The target is a RidA family protein with this sequence: MAITLVNPDGLPKIDVYRQVAVATGTKLVFIAGQVAWDAEGATVGEGDLAAQVEQCYLNIATALAEVGGSFDDVAKLNVHVVDWTPDKMPQLLEGIGRASAKLGGVTPAPPATLLGVAALDIPDHLVEIEAIAILN

The starting design is a minibinder of 91 residues: SDDSDVRVAELDFEVEGRDVRFIIVIMSPDSVLVLGQDLDKGEVLSMDSVESLGNGRFRFRFRFRDGDRYRLDLDASDDDPDDFDFRVFRE

Folding the sequences together gives this model.
Amino acid sequence: MAITLVNPDGLPKIDVYRQVAVATGTKLVFIAGQVAWDAEGATVGEGDLAAQVEQCYLNIATALAEVGGSFDDVAKLNVHVVDWTPDKMPQLLEGIGRASAKLGGVTPAPPATLLGVAALDIPDHLVEIEAIAILN
Amino acid sequence: SDDSDVRVAELDFEVEGRDVRFIIVIMSPDSVLVLGQDLDKGEVLSMDSVESLGNGRFRFRFRFRDGDRYRLDLDASDDDPDDFDFRVFRE
């Protein structure tokens, strides 16, 4: 695994993600956007953004494990939240923190994009998170 | 969340006439995620450093965009989920 996270002096330093990820590897891994569902397709955490964020992270970890990776291999995250407002930031960060705790500690904070969206695949899903990883 | 070791603190305070919010997710006595916000401008604050002082105590150094530097010392060592002591210093 060869991902270097960089915060250039000319950009703000944000604790919850890094500005740049420089990745060297032989395999690009593209993970479909994960919504908050279990293996049977049932929604996890109805009406609960923090629980849904946590589940999206856990689903990404499941996808990575299948191909021999872990969250350390993630170079980019794209986060889509239905009807985003800044008031939802605590729930987003809580979900990330809960996932980090379950995944064995501090999850690397790769570059991330956060966007508000009007809707996802069904109304029950409040968040969708896409990951791009690199493996050797 | 009732079944989680994770604690969330939302600290609203004023620094030299600017309204600030810190969202702090405490994952363990030594592990934290933090985001600072300038509520007047709707902007995220630059977090120059995030330090664990041990035993549920943390130190955050932050600044406004191209502005003065500050330090927030957080004491979350009390197990009460709503009891967060903090102080802010200009550096």

The site has two parts. A helical stretch of the target, from Met89 to Lys102, offers hydrophobic side chains, an open spot at Gly97 and the charges of Glu94 and Arg98, facing binder strands 1 to 3. A target loop, Pro12 to Val16, offers backbone hydrogen bonds and packing to strands 3 to 5.

All structures and outcomes here are computed rather than measured, reflecting how a structure prediction model rates each interface. Every design is made by changing the best binder so far, the incumbent, which stays until something beats it.

What happens with Val6Tyr + Glu10Trp, which put aromatic rings in the binder's opening loop and strand 1? The design comes out far behind in the prediction. Val6 originally rests against the target's Arg98, and Glu10 against its Pro90, but now the model cannot place the binder reliably. One or both rings may be too bulky to fit against the helix.

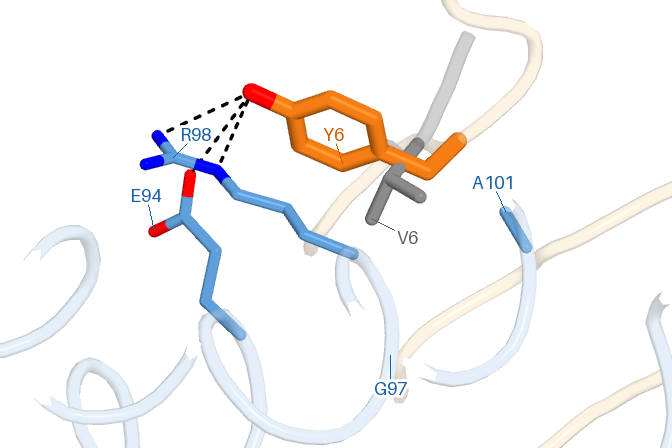
Val6Tyr beside target Glu94, Gly97, Arg98 and Ala101, with the old side chain gray, the new one orange and the target's residues blue. Throughout, dashed lines are the polar contacts of just the one model drawn; only those that persist from model to model count as bonds in the text.

How does strand 5 take Ser46Asp + Val50Ala? The pair is predicted to impair binding. Like serine, Asp46 touches target Pro12 and hydrogen bonds to the Lys13 backbone, while Ala50 exchanges packing against target Asp15 for a backbone hydrogen bond. The cost could be the lost packing, or a new negative charge near a loop that already carries one.

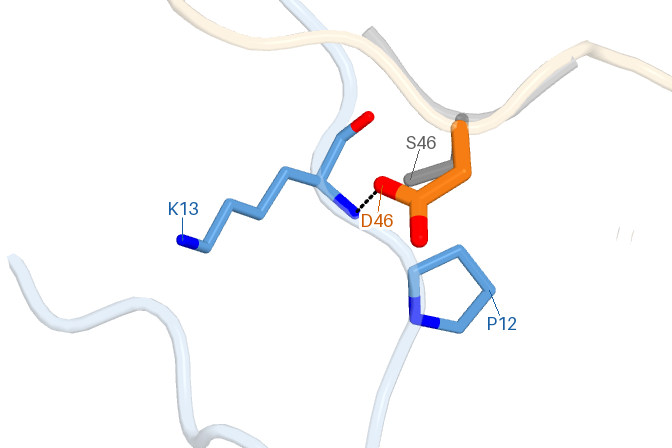
Ser46Asp with target Pro12 and Lys13.

What about Glu10Asp + Met27Ile, on strands 1 and 2? This design scores above the start and becomes the incumbent. The shorter Asp10 only grazes target Pro90, but Ile27 covers target Ala101 as well as the Gly97 that methionine reached. A branched hydrophobic side chain plausibly suits the shallow surface these small residues leave, though either change could be responsible.

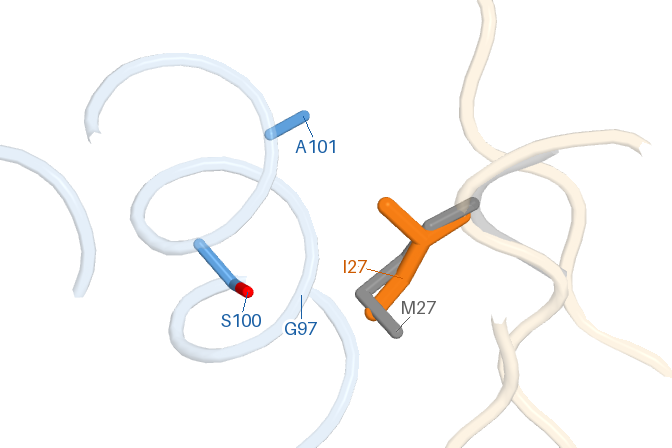
Met27Ile with target Gly97, Ser100 and Ala101.

Where does Ile27Val + Met47Glu, on strands 2 and 5, leave us? With a poorer predicted binder. Val27 touches target Gly97 and Ala101 and adds Ser100. Glu47 keeps the main-chain bond to target Lys13 and adds a hydrogen bond to the Asp15 backbone. These gains do not explain the decline.

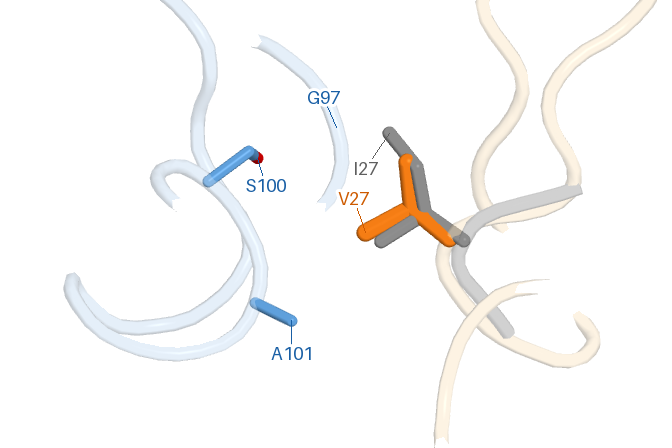
Ile27Val beside target Gly97, Ser100 and Ala101.

Suppose strand 3 receives Leu33Tyr + Val34Asn? Predicted binding is greatly diminished. In the incumbent, Leu33 lies against target Ile96, while Val34 touches target Asp15 and makes a backbone hydrogen bond to it. Afterwards, no dependable arrangement of the complex emerges. This strand spans both parts of the site, so added bulk or polarity might disturb both together.

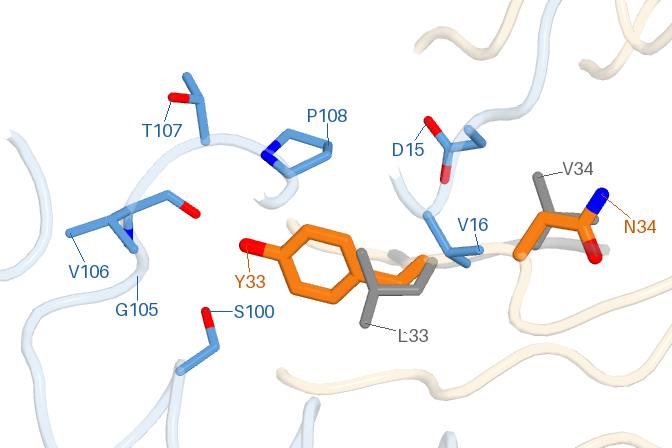
Leu33Tyr + Val34Asn laid onto the earlier design's pose, near target Asp15, Val16, Ser100 and Gly105 to Pro108.

What should we expect of Ile27Leu + Val50Asn? It scores far below the incumbent. Leu27 retains target Gly97 but loses Ala101, and Asn50 hydrogen bonds to target Asp15 where valine packed. Elsewhere, binder Leu33 leaves target Ile96, and binder Arg63 moves away from the similarly charged target Lys13. Thinner packing across the site seems to outweigh the new bond.

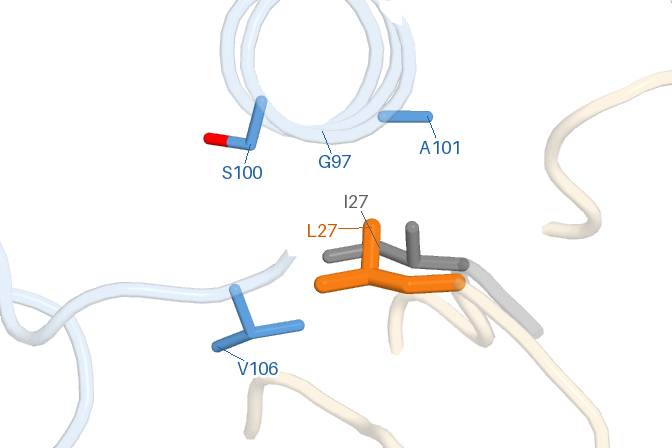
Ile27Leu with target Gly97, Ser100, Ala101 and Val106.

How does Asp10Met + Ile23Leu + Val50Pro fare, spread over strands 1, 2 and 5? It falls behind in the prediction. Met10 still only brushes target Pro90, Leu23 keeps target Met89, Pro90 and Leu93, and Pro50 stays against target Asp15. Binder Arg63 again parts from target Lys13. The contacts offer little explanation, although proline, lacking a backbone NH, may unsettle its strand.

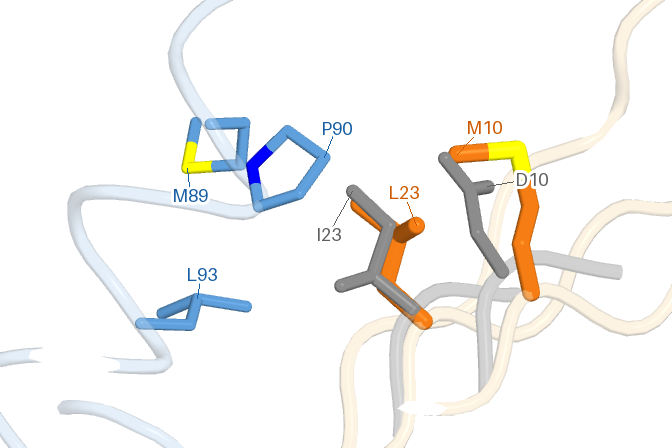
Ile23Leu and Asp10Met with target Met89, Pro90 and Leu93.

What follows from Asp3Pro + Ser4Asp + Met47Phe, in the opening loop and strand 5? These changes are predicted to boost binding, and all are carried forward. Previously, Asp3 had no lasting partner and Ser4 merely skimmed target Arg98. Now Pro3 lies against target Arg98 and Lys102, its backbone hydrogen bonding to the arginine, and Asp4 forms a salt bridge with that same arginine. Binder Ser1 gains a main-chain bond to target Ala101.

Phe47 preserves the backbone bond to target Lys13, while binder Val44 gains target Pro12 and binder Leu33 loses target Ile96. A stiffer loop with a well-placed negative charge is the likely benefit, but no single change can take the credit.

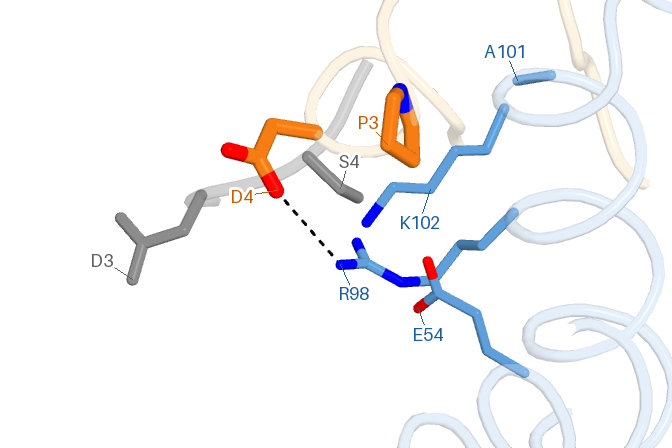
Asp3Pro and Ser4Asp, with the old binder laid onto the new pose, near target Glu54, Arg98, Ala101 and Lys102.

And Leu33Met + Val44Pro, on strands 3 and 4? This is a better predicted binder, and it takes over as incumbent. Where Leu33 made only glancing contacts, Met33 settles against target Val16, Leu93 and Ile96. Pro44 touches target Pro12 and Ile14 as valine did, and binder Val25 loses target Glu94. Flexible methionine may help by bridging loop and helix, though proline could contribute too.

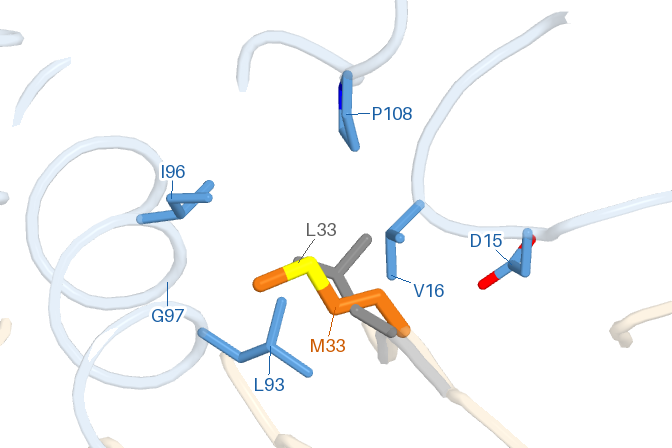
Leu33Met among target Asp15, Val16, Leu93, Ile96, Gly97 and Pro108.

What does Asp4Lys + Met33Tyr do, reversing a charge and adding a ring? It is predicted to diminish binding. Tyr33 keeps methionine's partners, adds target Gly97 and Thr107, and hydrogen bonds to the helix backbone. However, the salt bridge from position 4 to target Arg98 disappears, along with the backbone bonds from binder Ser1 and Pro3. Repulsion between lysine and arginine may release the opening loop, masking anything tyrosine offers.

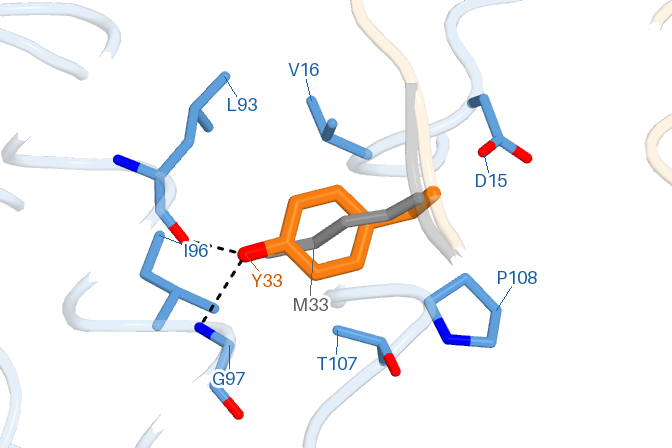
Met33Tyr with target residues including Val16, Leu93, Ile96, Gly97 and Thr107.

How about Phe62Tyr + Arg87Glu, on strands 6 and 8? The design comes out about level in the prediction, so the incumbent stays. Neither position holds a consistent contact with the target before or after, which probably explains why an added hydroxyl and a reversed charge matter so little.

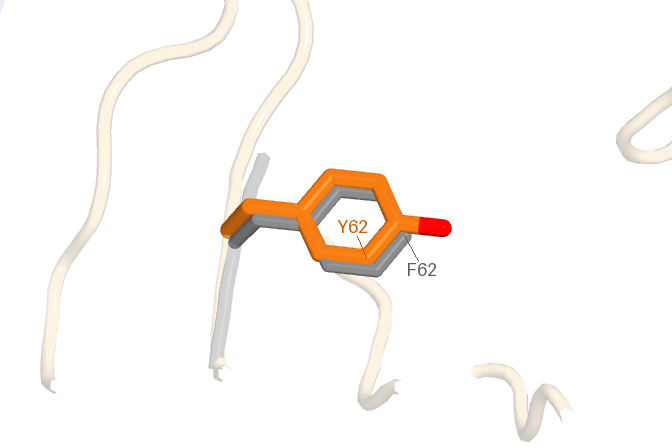
Phe62Tyr, with no target residue close enough to be drawn.

Which way does Pro3Asp + Phe47Leu go? It scores below the incumbent. Leu47 maintains the backbone bond to target Lys13. Asp3 still touches target Arg98 and gains a salt bridge to Lys102, but loses its backbone bond to Arg98 and sits near the target's negative Glu54. The binder's Ser1 bond and Asp4 salt bridge vanish, and its Met33 leaves target Val16. Proline's value may lie in positioning its neighbors.

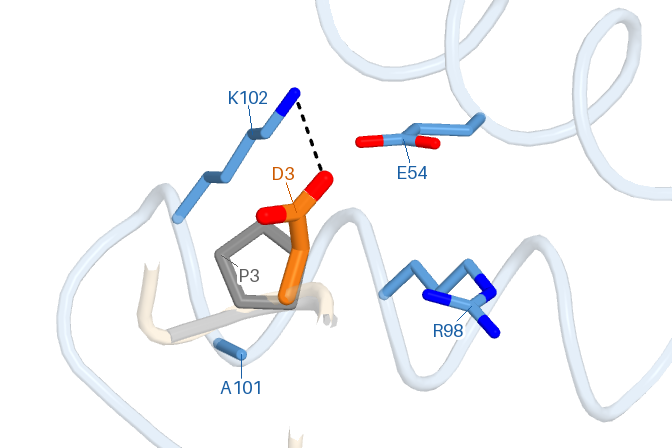
Pro3Asp with target Glu54, Arg98, Ala101 and Lys102.

What if we introduce polar side chains with Ser1Asp + Ile23Thr + Met33Ser? The result is a poorer predicted binder. Asp1 touches target Ala101 without the former backbone bond, Thr23 loses target Met89, and Ser33 gives up methionine's packing, scarcely reaching target Asp15 and Val16. Binder Leu35 loses target Leu93, although binder Val8 gains target Pro90. Small polar groups probably cover this hydrophobic patch badly.

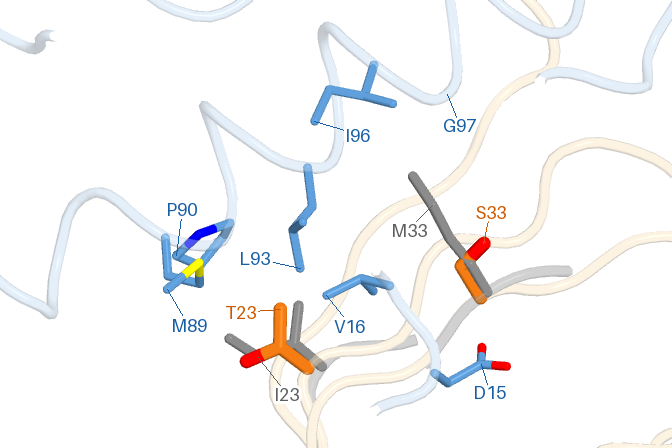
Met33Ser and Ile23Thr with target residues including Val16, Met89, Pro90, Leu93 and Ile96.

What comes of Asp2Pro + Ile27Pro, placing prolines in the opening loop and strand 2? Together they are predicted to impair binding. Position 2 loses its faint touch on target Ala101. Ile27 spans target Gly97, Ser100 and Ala101 in this incumbent, whereas Pro27 reaches only Gly97. Binder Val25 regains target Glu94, but the opening loop loses its hydrogen bonds and salt bridge, suggesting a looser fit along the helix.

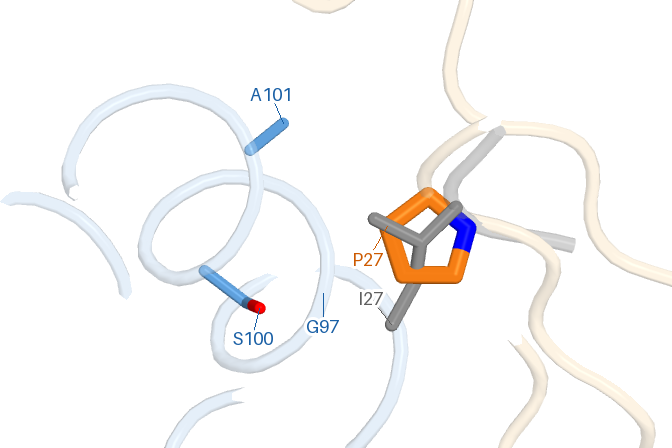
Ile27Pro with target Gly97, Ser100 and Ala101.

And if the pairing is Ile27Pro + Pro44Val? That design lands far behind in the prediction. Pro27 again keeps only target Gly97, while Val44 holds target Ile14 but loses Pro12. The binder also loses Pro3's packing and Asp4's salt bridge at target Arg98, and Met33's contact with target Val16, while its Arg63 approaches the positive target Lys13. Weakening both ends of the interface may explain the size of the drop.

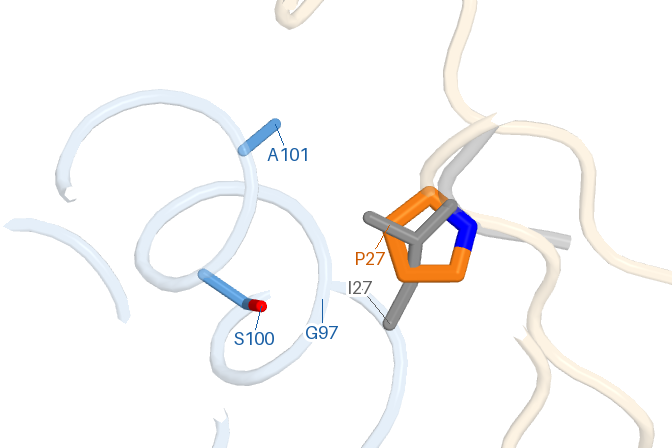
Ile27Pro in this design, beside target Gly97, Ser100 and Ala101.

Where does Asp4Pro + Val8Ile stand? It scores below the incumbent. On strand 1, Ile8 meets target Glu94 just as valine did. Pro4 cannot form the salt bridge to target Arg98 and only grazes Ala101, while binder Ser1 and Pro3 lose their backbone bonds to the helix. As with lysine here, removing aspartate seems to loosen the whole loop.

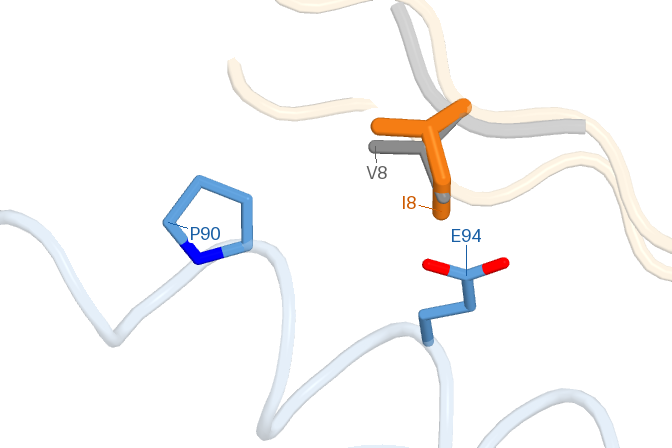
Val8Ile with target Pro90 and Glu94.

What is the effect of Asp2Glu + Val34Leu + Pro44Asn? It makes a much poorer predicted binder. Glu2 loses the light contact with target Ala101, Leu34 preserves valine's interactions with target Asp15, and Asn44 keeps target Ile14 but not Pro12, which binder Ser46 now touches. The opening loop again sheds its hydrogen bonds and salt bridge. Polar asparagine may suit this nonpolar spot poorly, but the causes cannot be separated.

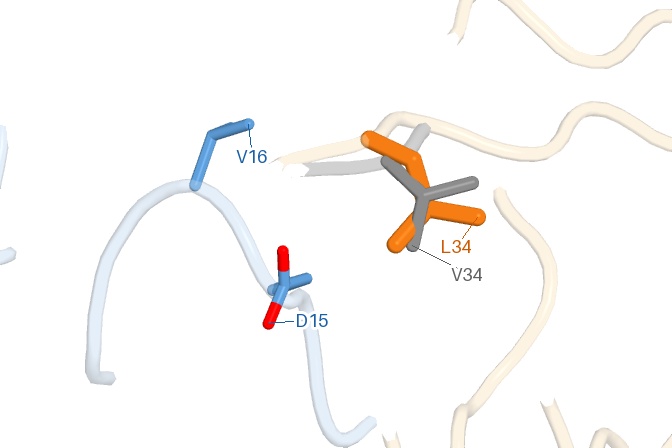
Val34Leu with target Asp15 and Val16.

The best design overall carries Asp3Pro + Ser4Asp + Glu10Asp + Met27Ile + Leu33Met + Val44Pro + Met47Phe. It comes out far ahead of the start in the prediction, with a confidently modelled interface.

Its sequence is: SDPDDVRVADLDFEVEGRDVRFIIVIISPDSVMVLGQDLDKGEPLSFDSVESLGNGRFRFRFRFRDGDRYRLDLDASDDDPDDFDFRVFRE

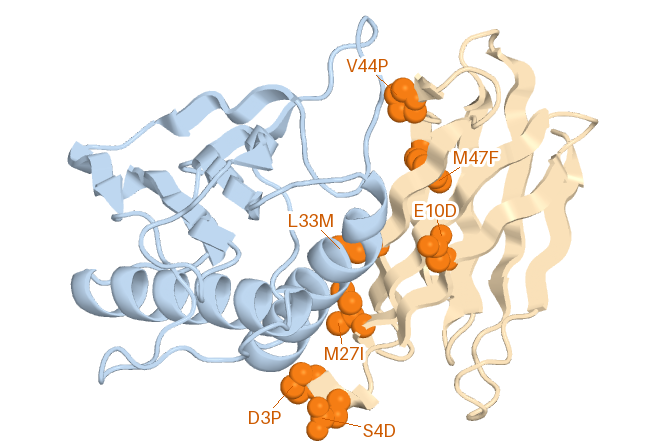
The final complex, with the target pale blue, the binder pale orange and side chains that differ from the start as orange spheres.

So what does this target want from a binder? The predictions favor hydrophobic cover for its helical stretch: binder Ile23, Val25 and Leu35 around target Leu93, Ile27 over target Gly97 and Ala101, and Met33 reaching across to target Val16. At target Arg98, they favor an opening loop with rigid Pro3 and negative Asp4. Along the target loop, they favor backbone hydrogen bonds from binder positions 34 and 47, supported by compact nonpolar side chains at 34, 44 and 50.

The predictions disfavor designs with large rings at both binder positions 6 and 10, small polar residues at 23 and 33, or replacements for Pro3, Asp4, Ile27, Pro44 or Val50. Because the changes come in groups, each preference is an inference, but the pattern suggests that a new hydrogen bond or salt bridge seldom repays lost packing or a loosened opening loop.